Substitutions in a nanobody against peptidyl-Lys metalloendopeptidase

The target, peptidyl-Lys metalloendopeptidase from Pleurotus ostreatus: ATFVGCSATRQTQLNAAASQAQTYAANALSYLNSHTSSTTRYTTWFGTFVTSRYNTVLSHFSSISSNTFSSYTFDCTCSDSGTYAFVNPSNFGYVTLCGAFWNAPVAGTDSRGGTLIHESSHFTRNGGTDDHVYGQAGAQSLARSNPAQAIDNADSHEYFAENNPALA

The starting nanobody: QLQLVESGGGLVQAGGSLRLSCTASGFTRRMGWFRQGPGKEREFVASITYNGRSTYYADSVKGRFTISRDNAKNTLYLQMNSLKSEDTAVYYCAAAIYKNPGSIFDESGYAYWGKGTRVTVSS

Modelled complex:
Amino acid sequence: ATFVGCSATRQTQLNAAASQAQTYAANALSYLNSHTSSTTRYTTWFGTFVTSRYNTVLSHFSSISSNTFSSYTFDCTCSDSGTYAFVNPSNFGYVTLCGAFWNAPVAGTDSRGGTLIHESSHFTRNGGTDDHVYGQAGAQSLARSNPAQAIDNADSHEYFAENNPALA
Amino acid sequence: QLQLVESGGGLVQAGGSLRLSCTASGFTRRMGWFRQGPGKEREFVASITYNGRSTYYADSVKGRFTISRDNAKNTLYLQMNSLKSEDTAVYYCAAAIYKNPGSIFDESGYAYWGKGTRVTVSS
């Protein structure tokens, strides 16, 4: 990876997060390829299973899984304590980490690895998702009420990939 | 610390138009406008997602107000048309930059706030 303004400690944390994100992306894609009908995991985060929306989610994770997270550029110059990370969707592979990122676990819920999945889904080549809602409760509510927005929601992709607690 | 600075408020006659701007000093995701009329609680006006694919409006302003943003300039806009005396308020720019389970319609859905710009609509 390329680092901008990252301490040695933060570089170590980002290398671990990138490795976790690679695993999350690979596992999410593998799950979608092997589960081509409705499952609890899919419907919890993306809503009622409809082939066209499933194909959209599959295409997102196929693209994200093709990313090499260890080749990303990580920028540590943001200190905003209320922000995890952000990207410019048109500047592929460049992720700015902010203050909240460093308090997150590497894996789990709202994790460092999951944040990289969230931000990677924003890149235009990976689907260009928006932020309709944040948080597990909000994402689950969105999946029930508006599946079309759920498949365009970055946090919904993060929570599907994190799969915590695990769903079948 | 993220700073939000509103501008464009002023005195306008009923039926008139104003365009409010809000410049952010850094990155934002969800952005919105709230307003507080004399003696009233602050209320939701409009909200927009980062890519602009979702916009939301209070029923009282639908069809008259348009929210937009220019991410290259870190600027949020509110175009206010067909203004009424009940639109008289201090208008606040708001932003969310963290995951928030709160509603886009509530103050709890936003972490950062500008100081506001005053709009007065004369009858």
């Amino acid at each position: 990876a390329t680092f901008v303004g990252c301490s040695a400690t933060r570089q170590t944390q980002l290398n671990a997060a990138a490795s976790q994100a690679q695993t999350y992306a690979a596992n999410a894609l593998s799950y979608l390829n092997s589960h081509t009908s409705s499952t609890t995991r899919y419907t919890t985060w993306f809503g009622t299973f409809v082939t066209s929306r499933y194909n959209t989610v599959l295409s997102h994770f196929s693209s994200i899984s093709s990313n090499t997270f260890s080749s990303y550029t990580f920028d540590c110059t943001c200190s905003d304590s209320g922000t995890y990370a952000f990207v410019n969707p048109s500047n592929f592979g460049y992720v700015t980490l902010c203050g909240a990122f460093w308090n997150a676990p590497v894996a789990g819920t709202d994790s460092r690895g999951g944040t990289l999945i969230h931000e990677s889904s924003h890149f235009t080549r990976n689907g260009g998702t928006d932020d309709h809602v944040y948080g597990q409760a909000g994402a689950q509510s969105l999946a029930r009420s508006n599946p079309a927005q759920a498949i365009d929601n970055a946090d919904s992709h993060e929570y599907f990939a994190e799969n915590n607690p695990a769903l079948a | 610390q993220l700073q939000l600075v509103e501008s464009g408020g002023g005195l306008v006659q009923a039926g008139g138009s104003l365009r409010l701007s809000c410049t952010a000093s850094g990155f934002t995701r969800r952005m919105g406008w709230f307003r507080q009329g004399p003696g009233k609680e602050r209320e939701f006006v409009a909200s927009i997602t980062y890519n602009g694919r979702s916009t939301y409006y209070a029923d009282s302003v639908k069809g008259r107000f348009t929210i937009s943003r220019d991410n290259a300039k870190n600027t949020l806009y509110l175009q206010m048309n067909s203004l009424k005396s009940e639109d008289t308020a201090v208008y606040y720019c708001a932003a969310a930059i963290y995951k928030n389970p709160g509603s886009i319609f509530d103050e709890s859905g936003y972490a950062y706030w500008g100081k506001g710009t005053r709009v007065t609509v004369s009858s």

Numbering runs sequentially along each chain, without an antibody scheme. The site on the target includes loops spanning Asp80 to Pro89 and Thr129 to Gly135, the helical residues His118 and His122, and an acidic group formed by Asp110, Asp155 and Glu158.

At the start, binder Lys99 forms salt bridges with that acidic group. Binder Arg29 and Arg53 pair with target Asp131 and Asp152, respectively, binder residues 49 to 51 hydrogen-bond to target Asp130, and binder Phe27 rests against target Phe86.

Each round makes substitutions in the best binder so far, called the reference. All structures and outcomes here are computed predictions, untested by experiment.

1. Should asparagine 100 to lysine be considered a gain-of-binding substitution? Prediction: No, modelled binding is neutral. Both side chains only graze target Tyr134, and the added positive charge finds no acidic partner. The starting design remains the reference.

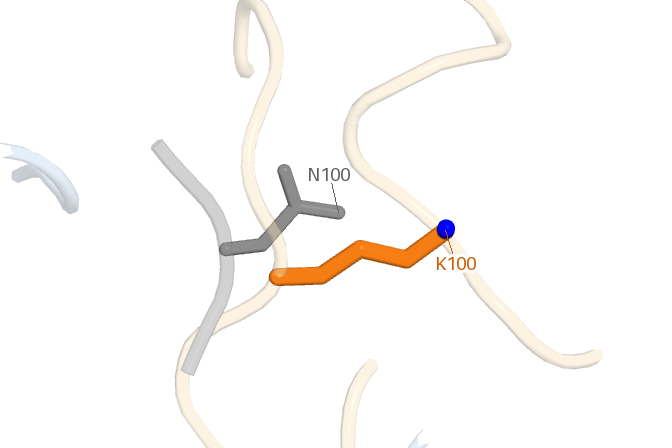
Asparagine 100 to lysine, with the old binder laid onto the new pose and no target residue near enough to draw; close-ups show old side chains gray, new ones orange and target residues blue. Each close-up shows one of several predicted models, with close polar atoms joined by dashes; the text follows the consensus of the predictions, so the two can differ.

2. Is the combination of phenylalanine 27 to isoleucine, asparagine 51 to arginine and arginine 53 to tryptophan better, worse or the same as the reference? Prediction: About the same. Binder Ile27 keeps the nonpolar contact with target Phe86. Position 53 gives up its salt bridge to target Asp152 and lies against target His132, Ala148 and Asp152, while binder Arg51 takes over the bridge. Relocating the charge may explain the even result. None of the substitutions is kept.

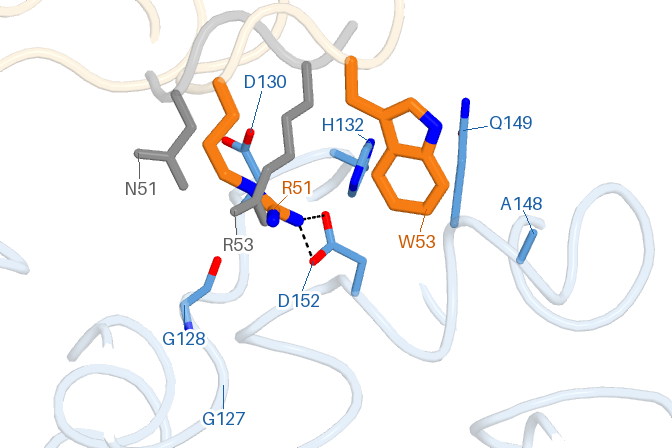
Arginine 53 to tryptophan and asparagine 51 to arginine, with target Asp130, His132, Ala148 and Asp152.

3. Judge arginine 29 to tyrosine: does predicted binding drop? Prediction: No, it holds roughly steady. The arginine hydrogen-bonds to target His122 and forms a salt bridge with target Asp131. The tyrosine variant cannot be placed reliably, so contacts do not explain the tie. Arginine stays.

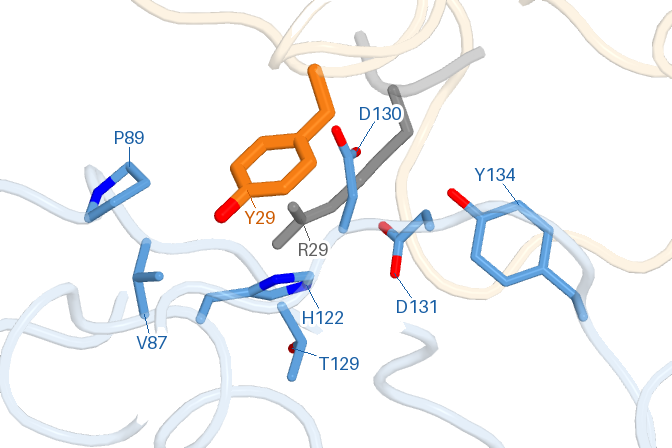
Arginine 29 to tyrosine, with target His122, Asp130 and Asp131.

4. Is tyrosine 112 to histidine harmful or helpful to the complex? Prediction: Neither; it is roughly neutral. The tyrosine hydrogen-bonds to target Asp80, whereas the shorter histidine makes no lasting contact. Binder Ile97 now meets that aspartate, which may help offset the loss. The reference is unchanged.

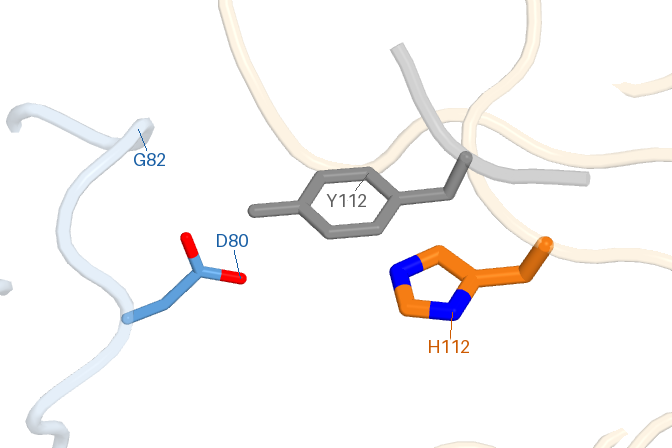
Tyrosine 112 to histidine, with target Asp80 and Gly82.

5. Should tyrosine 50 to asparagine, serine 54 to tyrosine and isoleucine 97 to histidine together count as a gain? Prediction: No, computed binding is about level. Position 50 keeps its backbone hydrogen bond to target Asp130 and trades contact with target Pro89 for a bond to target Asp131. Binder Tyr54 leans on target His132 and Gln149, where serine made hydrogen bonds, and position 97 moves from target Thr83 to Gly82. The exchanges appear to balance, and none is adopted.

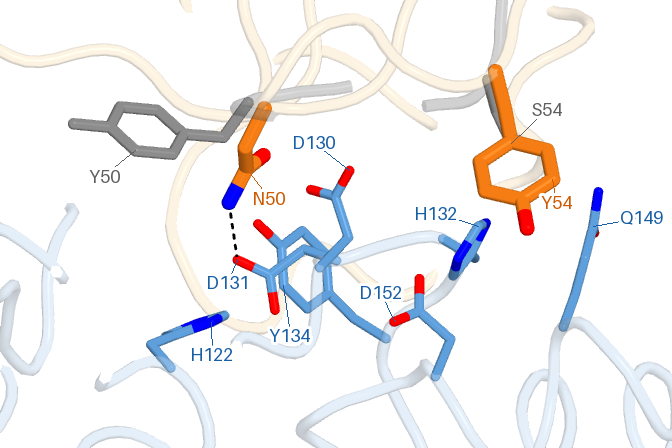
Tyrosine 50 to asparagine and serine 54 to tyrosine, with target Asp130, Asp131, His132 and Gln149.

6. Is alanine 111 to lysine better, worse or the same for predicted binding? Prediction: Slightly better. Alanine has no steady hold on the target, while the long, positive lysine reaches target Asp80. That salt bridge plausibly supplies the small gain, although binder Arg53 loses a hydrogen bond to the backbone of target Gly128. Lys111 joins the reference.

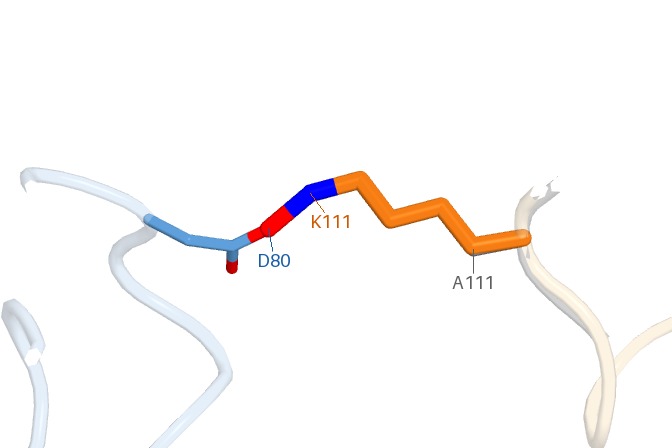
Alanine 111 to lysine beside target Asp80, with the old binder laid onto the new pose.

7. Judge asparagine 100 to tryptophan: does modelled binding drop? Prediction: Yes, it drops. Asparagine brushes target Tyr134, and the much larger ring manages only glancing contact with target Gly82 and Tyr134. Elsewhere, binder Ser54 loses its hydrogen bond to target His132, though other contacts form. The added bulk may disturb the interface without being usefully buried. Tryptophan is set aside.

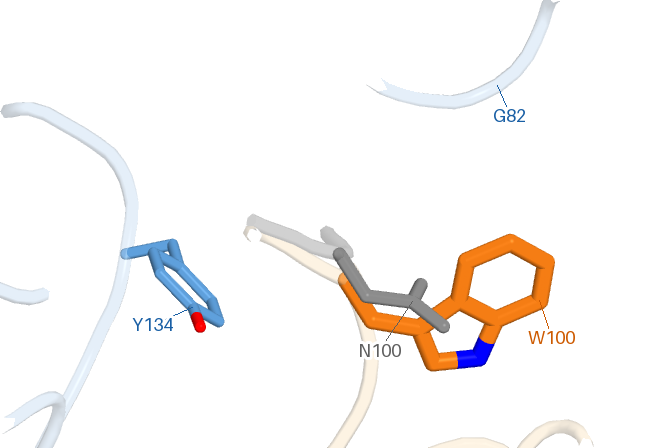
Asparagine 100 to tryptophan, with target Gly82 and Tyr134.

8. Are isoleucine 97 to tyrosine, asparagine 100 to arginine and glycine 102 to tyrosine jointly harmful or helpful? Prediction: Slightly helpful. Binder Tyr97 settles against target Phe86 and binder Arg100 against target Tyr134, firming up contacts that were marginal. Position 102 has no consistent partner before or after. Closer contact with these aromatic rings may help, but no single substitution can be credited. All three are carried forward.

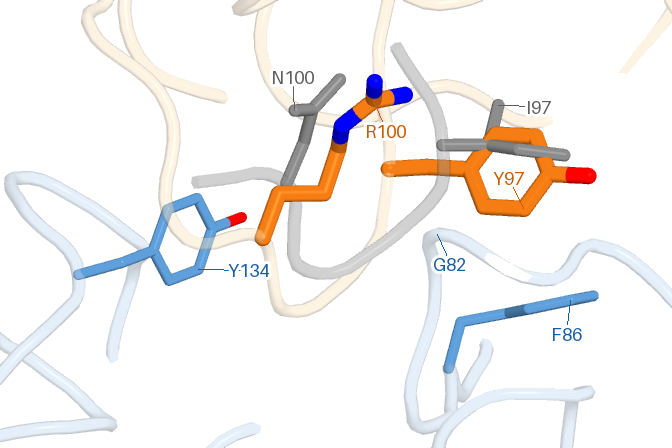
Asparagine 100 to arginine and isoleucine 97 to tyrosine, with target Gly82, Phe86 and Tyr134.

9. Should returning tyrosine 97 to isoleucine be considered a gain? Prediction: No, expected binding is about the same. Either side chain now sits against target Phe86, so nonpolar surface seems sufficient without a ring. This suggests that the gain in round 8 owes more to position 100, position 102 or both. The reference keeps Tyr97.

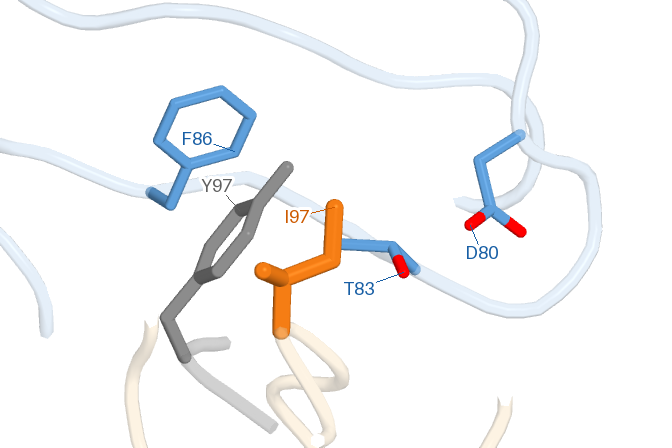
Tyrosine 97 to isoleucine, with target Asp80, Thr83 and Phe86.

10. Is the variant with threonine 49 to asparagine, asparagine 51 to arginine and proline 101 to valine better, worse or the same? Prediction: Far worse. In the reference, binder Thr49 and Asn51 engage target Asp130, and binder Pro101 skims target Gly82 and Tyr134. The variant has no trustworthy pose, leaving the cause open. Arg51 is tolerated in round 2, in different company, and losing proline could loosen the binder loop, but neither point assigns blame. The reference stands.

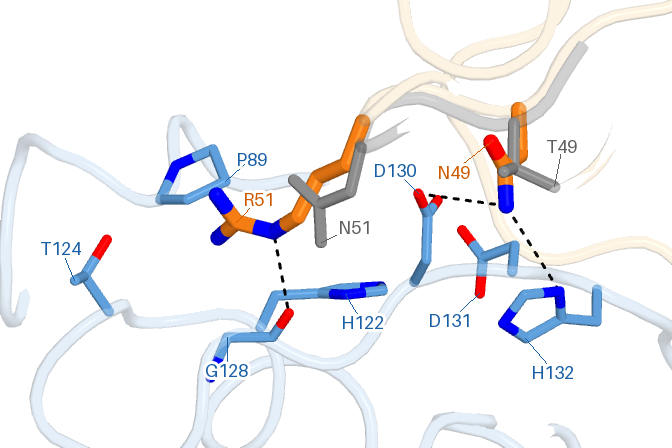
Asparagine 51 to arginine and threonine 49 to asparagine, with target Gly128, Asp130 and Asp131.

11. Judge lysine 99 to histidine: does computed binding drop? Prediction: Yes, it falls. Lysine runs alongside target Tyr84, His118 and Tyr134, hydrogen-bonds to target Thr115 and pairs with target Glu158. The shorter, mostly uncharged histidine contacts only Tyr134 of these. The pose also shifts, and binder Arg29 loses its bonds to target His122 and Asp131, so the cost may extend beyond position 99. The substitution is dropped.

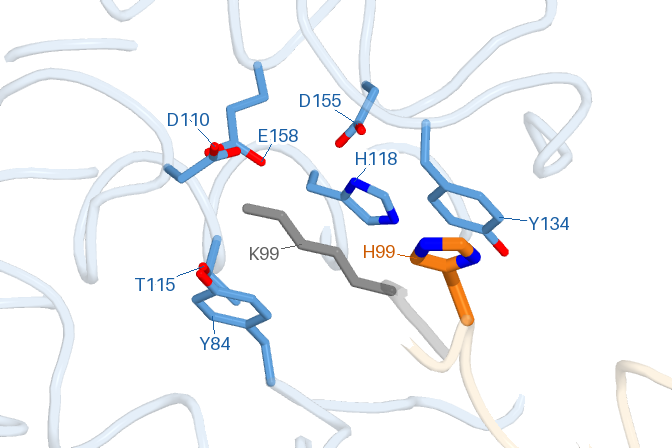
Lysine 99 to histidine, with target Tyr84, Thr115, His118, Tyr134 and Glu158.

12. Are arginine 29 to serine, tyrosine 97 to leucine and tyrosine 98 to threonine together harmful or helpful? Prediction: Neither; they are roughly neutral. Binder Ser29 gives up the bonds to target His122 and Asp131, while binder Leu97 still covers target Phe86. Binder Thr98 leaves target Thr83 but preserves the backbone hydrogen bond to target Tyr134. New backbone bonds from binder Lys99 to target Tyr84 and Ala85 may compensate for the losses. Nothing is carried forward.

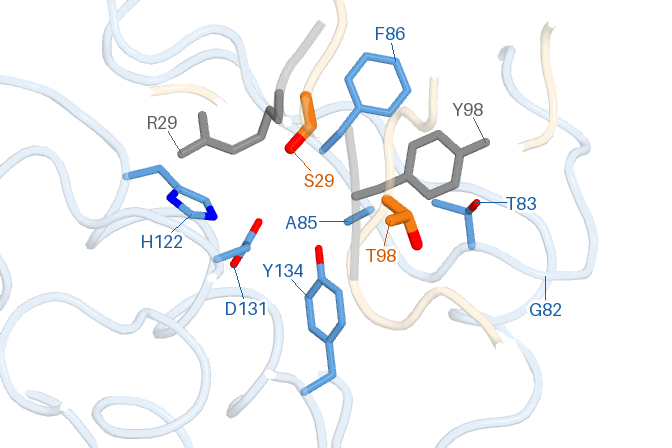
Tyrosine 98 to threonine and arginine 29 to serine, with target Thr83, His122, Asp131 and Tyr134.

13. Should arginine 29 to histidine, serine 54 to glutamine and tyrosine 98 to alanine together count as a gain? Prediction: No, the variant loses a great deal of modelled binding. In the reference, position 29 holds target His122 and Asp131, position 54 target His132, and position 98 target Thr83 and Tyr134. Disturbing all these at once may be too much, but the new pose is too uncertain to show why. All three are discarded.

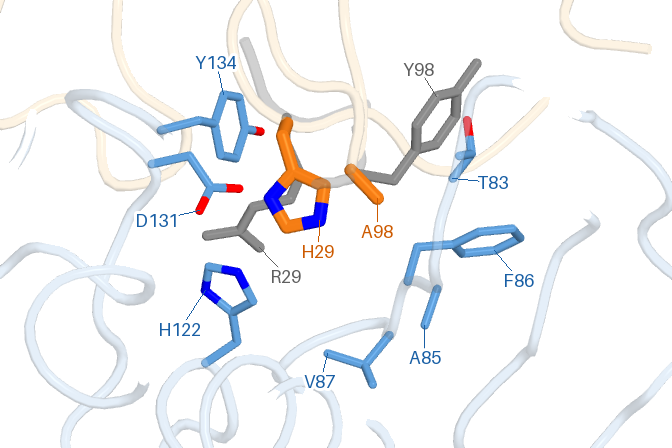
Arginine 29 to histidine and tyrosine 98 to alanine, with target Thr83, His122, Asp131 and Tyr134.

14. Is lysine 99 to tyrosine better, worse or the same for predicted binding? Prediction: Better. Tyrosine gives up the lysine's contacts, including the salt bridge to target Glu158, and simply rests on target Gly82. Its neighbours gain: binder Tyr97 makes a backbone hydrogen bond to target Tyr134, binder Tyr98 meets target Tyr84, and binder Arg100 reaches target Asp110. The benefit probably comes from this rearrangement, since round 11 shows that removing lysine is not enough. Tyr99 enters the reference.

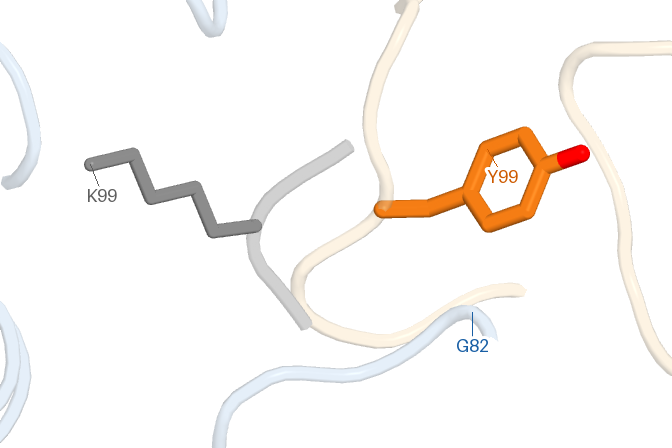
Lysine 99 to tyrosine beside target Gly82, with the old binder laid onto the new pose.

15. Judge tyrosine 102 to glycine: does expected binding drop? Prediction: Yes, it drops. Binder Tyr102, which lacks a partner in round 8, now lies against target Tyr134. Glycine removes that contact, the pose shifts, and binder Arg29 loses a salt bridge to target Asp130. The ring may brace the loop in a way that flexible glycine cannot. Tyrosine stays.

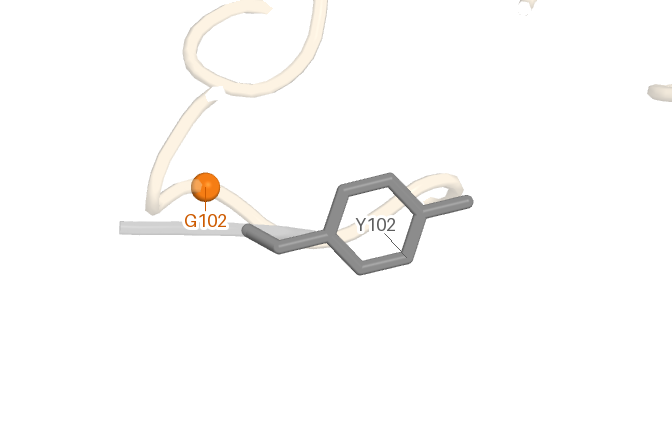
Tyrosine 102 to glycine, with the old binder laid onto the new pose and no target residue near enough to draw.

16. Are threonine 49 to serine, arginine 100 to asparagine and lysine 111 to alanine jointly harmful or helpful? Prediction: Very harmful. Binder Arg100 forms salt bridges with target Asp110 and Asp155 and a hydrogen bond with target Tyr159, all of which asparagine loses. Binder Ala111 scarcely reaches target Asp80, where lysine made firm contact, while binder Ser49 keeps the hydrogen bond to target Asp130. The pose shifts. Lost charge pairing is a likely contributor, though the substitutions are not tested separately. None is kept.

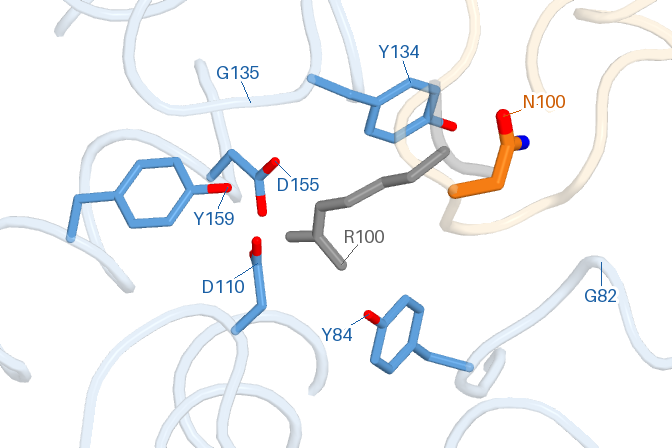
Arginine 100 to asparagine, with target Tyr84, Asp110, Asp155 and Tyr159.

17. Should asparagine 51 to serine be considered a gain-of-binding substitution? Prediction: No, computed binding is neutral. Serine preserves the backbone hydrogen bond to target Asp130 and swaps a bond to the backbone of target Gly128 for another to that aspartate. Either small polar residue appears to suit this spot. The reference keeps Asn51.

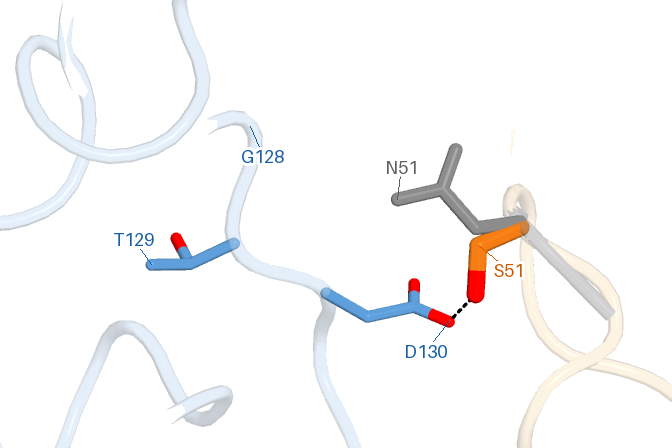
Asparagine 51 to serine, with target Gly128, Thr129 and Asp130.

18. Is tyrosine 99 to serine better, worse or the same for modelled binding? Prediction: Better. Position 99 moves from target Gly82 to Thr83. Elsewhere, binder Asn51 gains hydrogen bonds to target Asp130 and Asp152, while binder Arg29 loses its bond to target His122. The local contact explains little; a small residue may let the neighbouring side chains seat more comfortably. Ser99 is adopted.

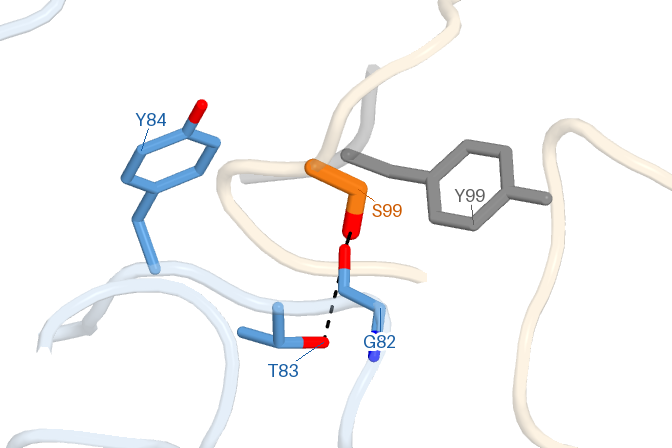
Tyrosine 99 to serine, with target Gly82, Thr83 and Tyr84.

The best design overall comes from round 18: QLQLVESGGGLVQAGGSLRLSCTASGFTRRMGWFRQGPGKEREFVASITYNGRSTYYADSVKGRFTISRDNAKNTLYLQMNSLKSEDTAVYYCAAAYYSRPYSIFDESGYKYWGKGTRVTVSS

It carries isoleucine 97 to tyrosine, lysine 99 to serine, asparagine 100 to arginine, glycine 102 to tyrosine and alanine 111 to lysine. It is predicted to be far better than the start, with moderate confidence in the interface.

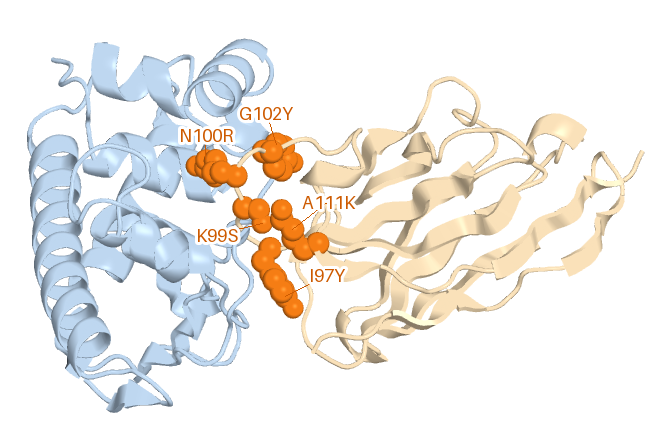
The final complex, with the target pale blue, the binder pale orange and side chains that differ from the start as orange spheres.

The predictions favor a binder whose loop at positions 97 to 102 meets both the acidic and the aromatic parts of this site. Arginine suits position 100, where it pairs with target Asp110 and Asp155. Binder Tyr98 ends up among target Tyr84, His118 and Tyr134 and hydrogen-bonds to target Asp155 and Glu158, taking over much of the space once held by binder Lys99. With these neighbours, serine is the best residue tried at 99. Tyrosine is favored at 102, against target Tyr134, while an aromatic or aliphatic side chain at 97 can cover target Phe86. Lysine at 111 brings a slight gain, although its contact in the final design is target Gly82 rather than Asp80.

The rest of the modelled interface leans on the target loop around Asp130. Binder Arg29 pairs with its aspartates, binder Arg30 bonds to its backbone, and binder Tyr50, Asn51 and Ser54 add hydrogen bonds. On either side, binder Arg53 pairs with target Asp152 and binder Phe27 covers target Val87 to Pro89. Several of these positions tolerate change, but no variant altering them comes out ahead.

The predictions disfavor histidine at 99, tryptophan at 100 and glycine at 102 once the loop has rearranged. They strongly disfavor the combined substitutions of rounds 10, 13 and 16, the last of which strips the positive charge from both 100 and 111.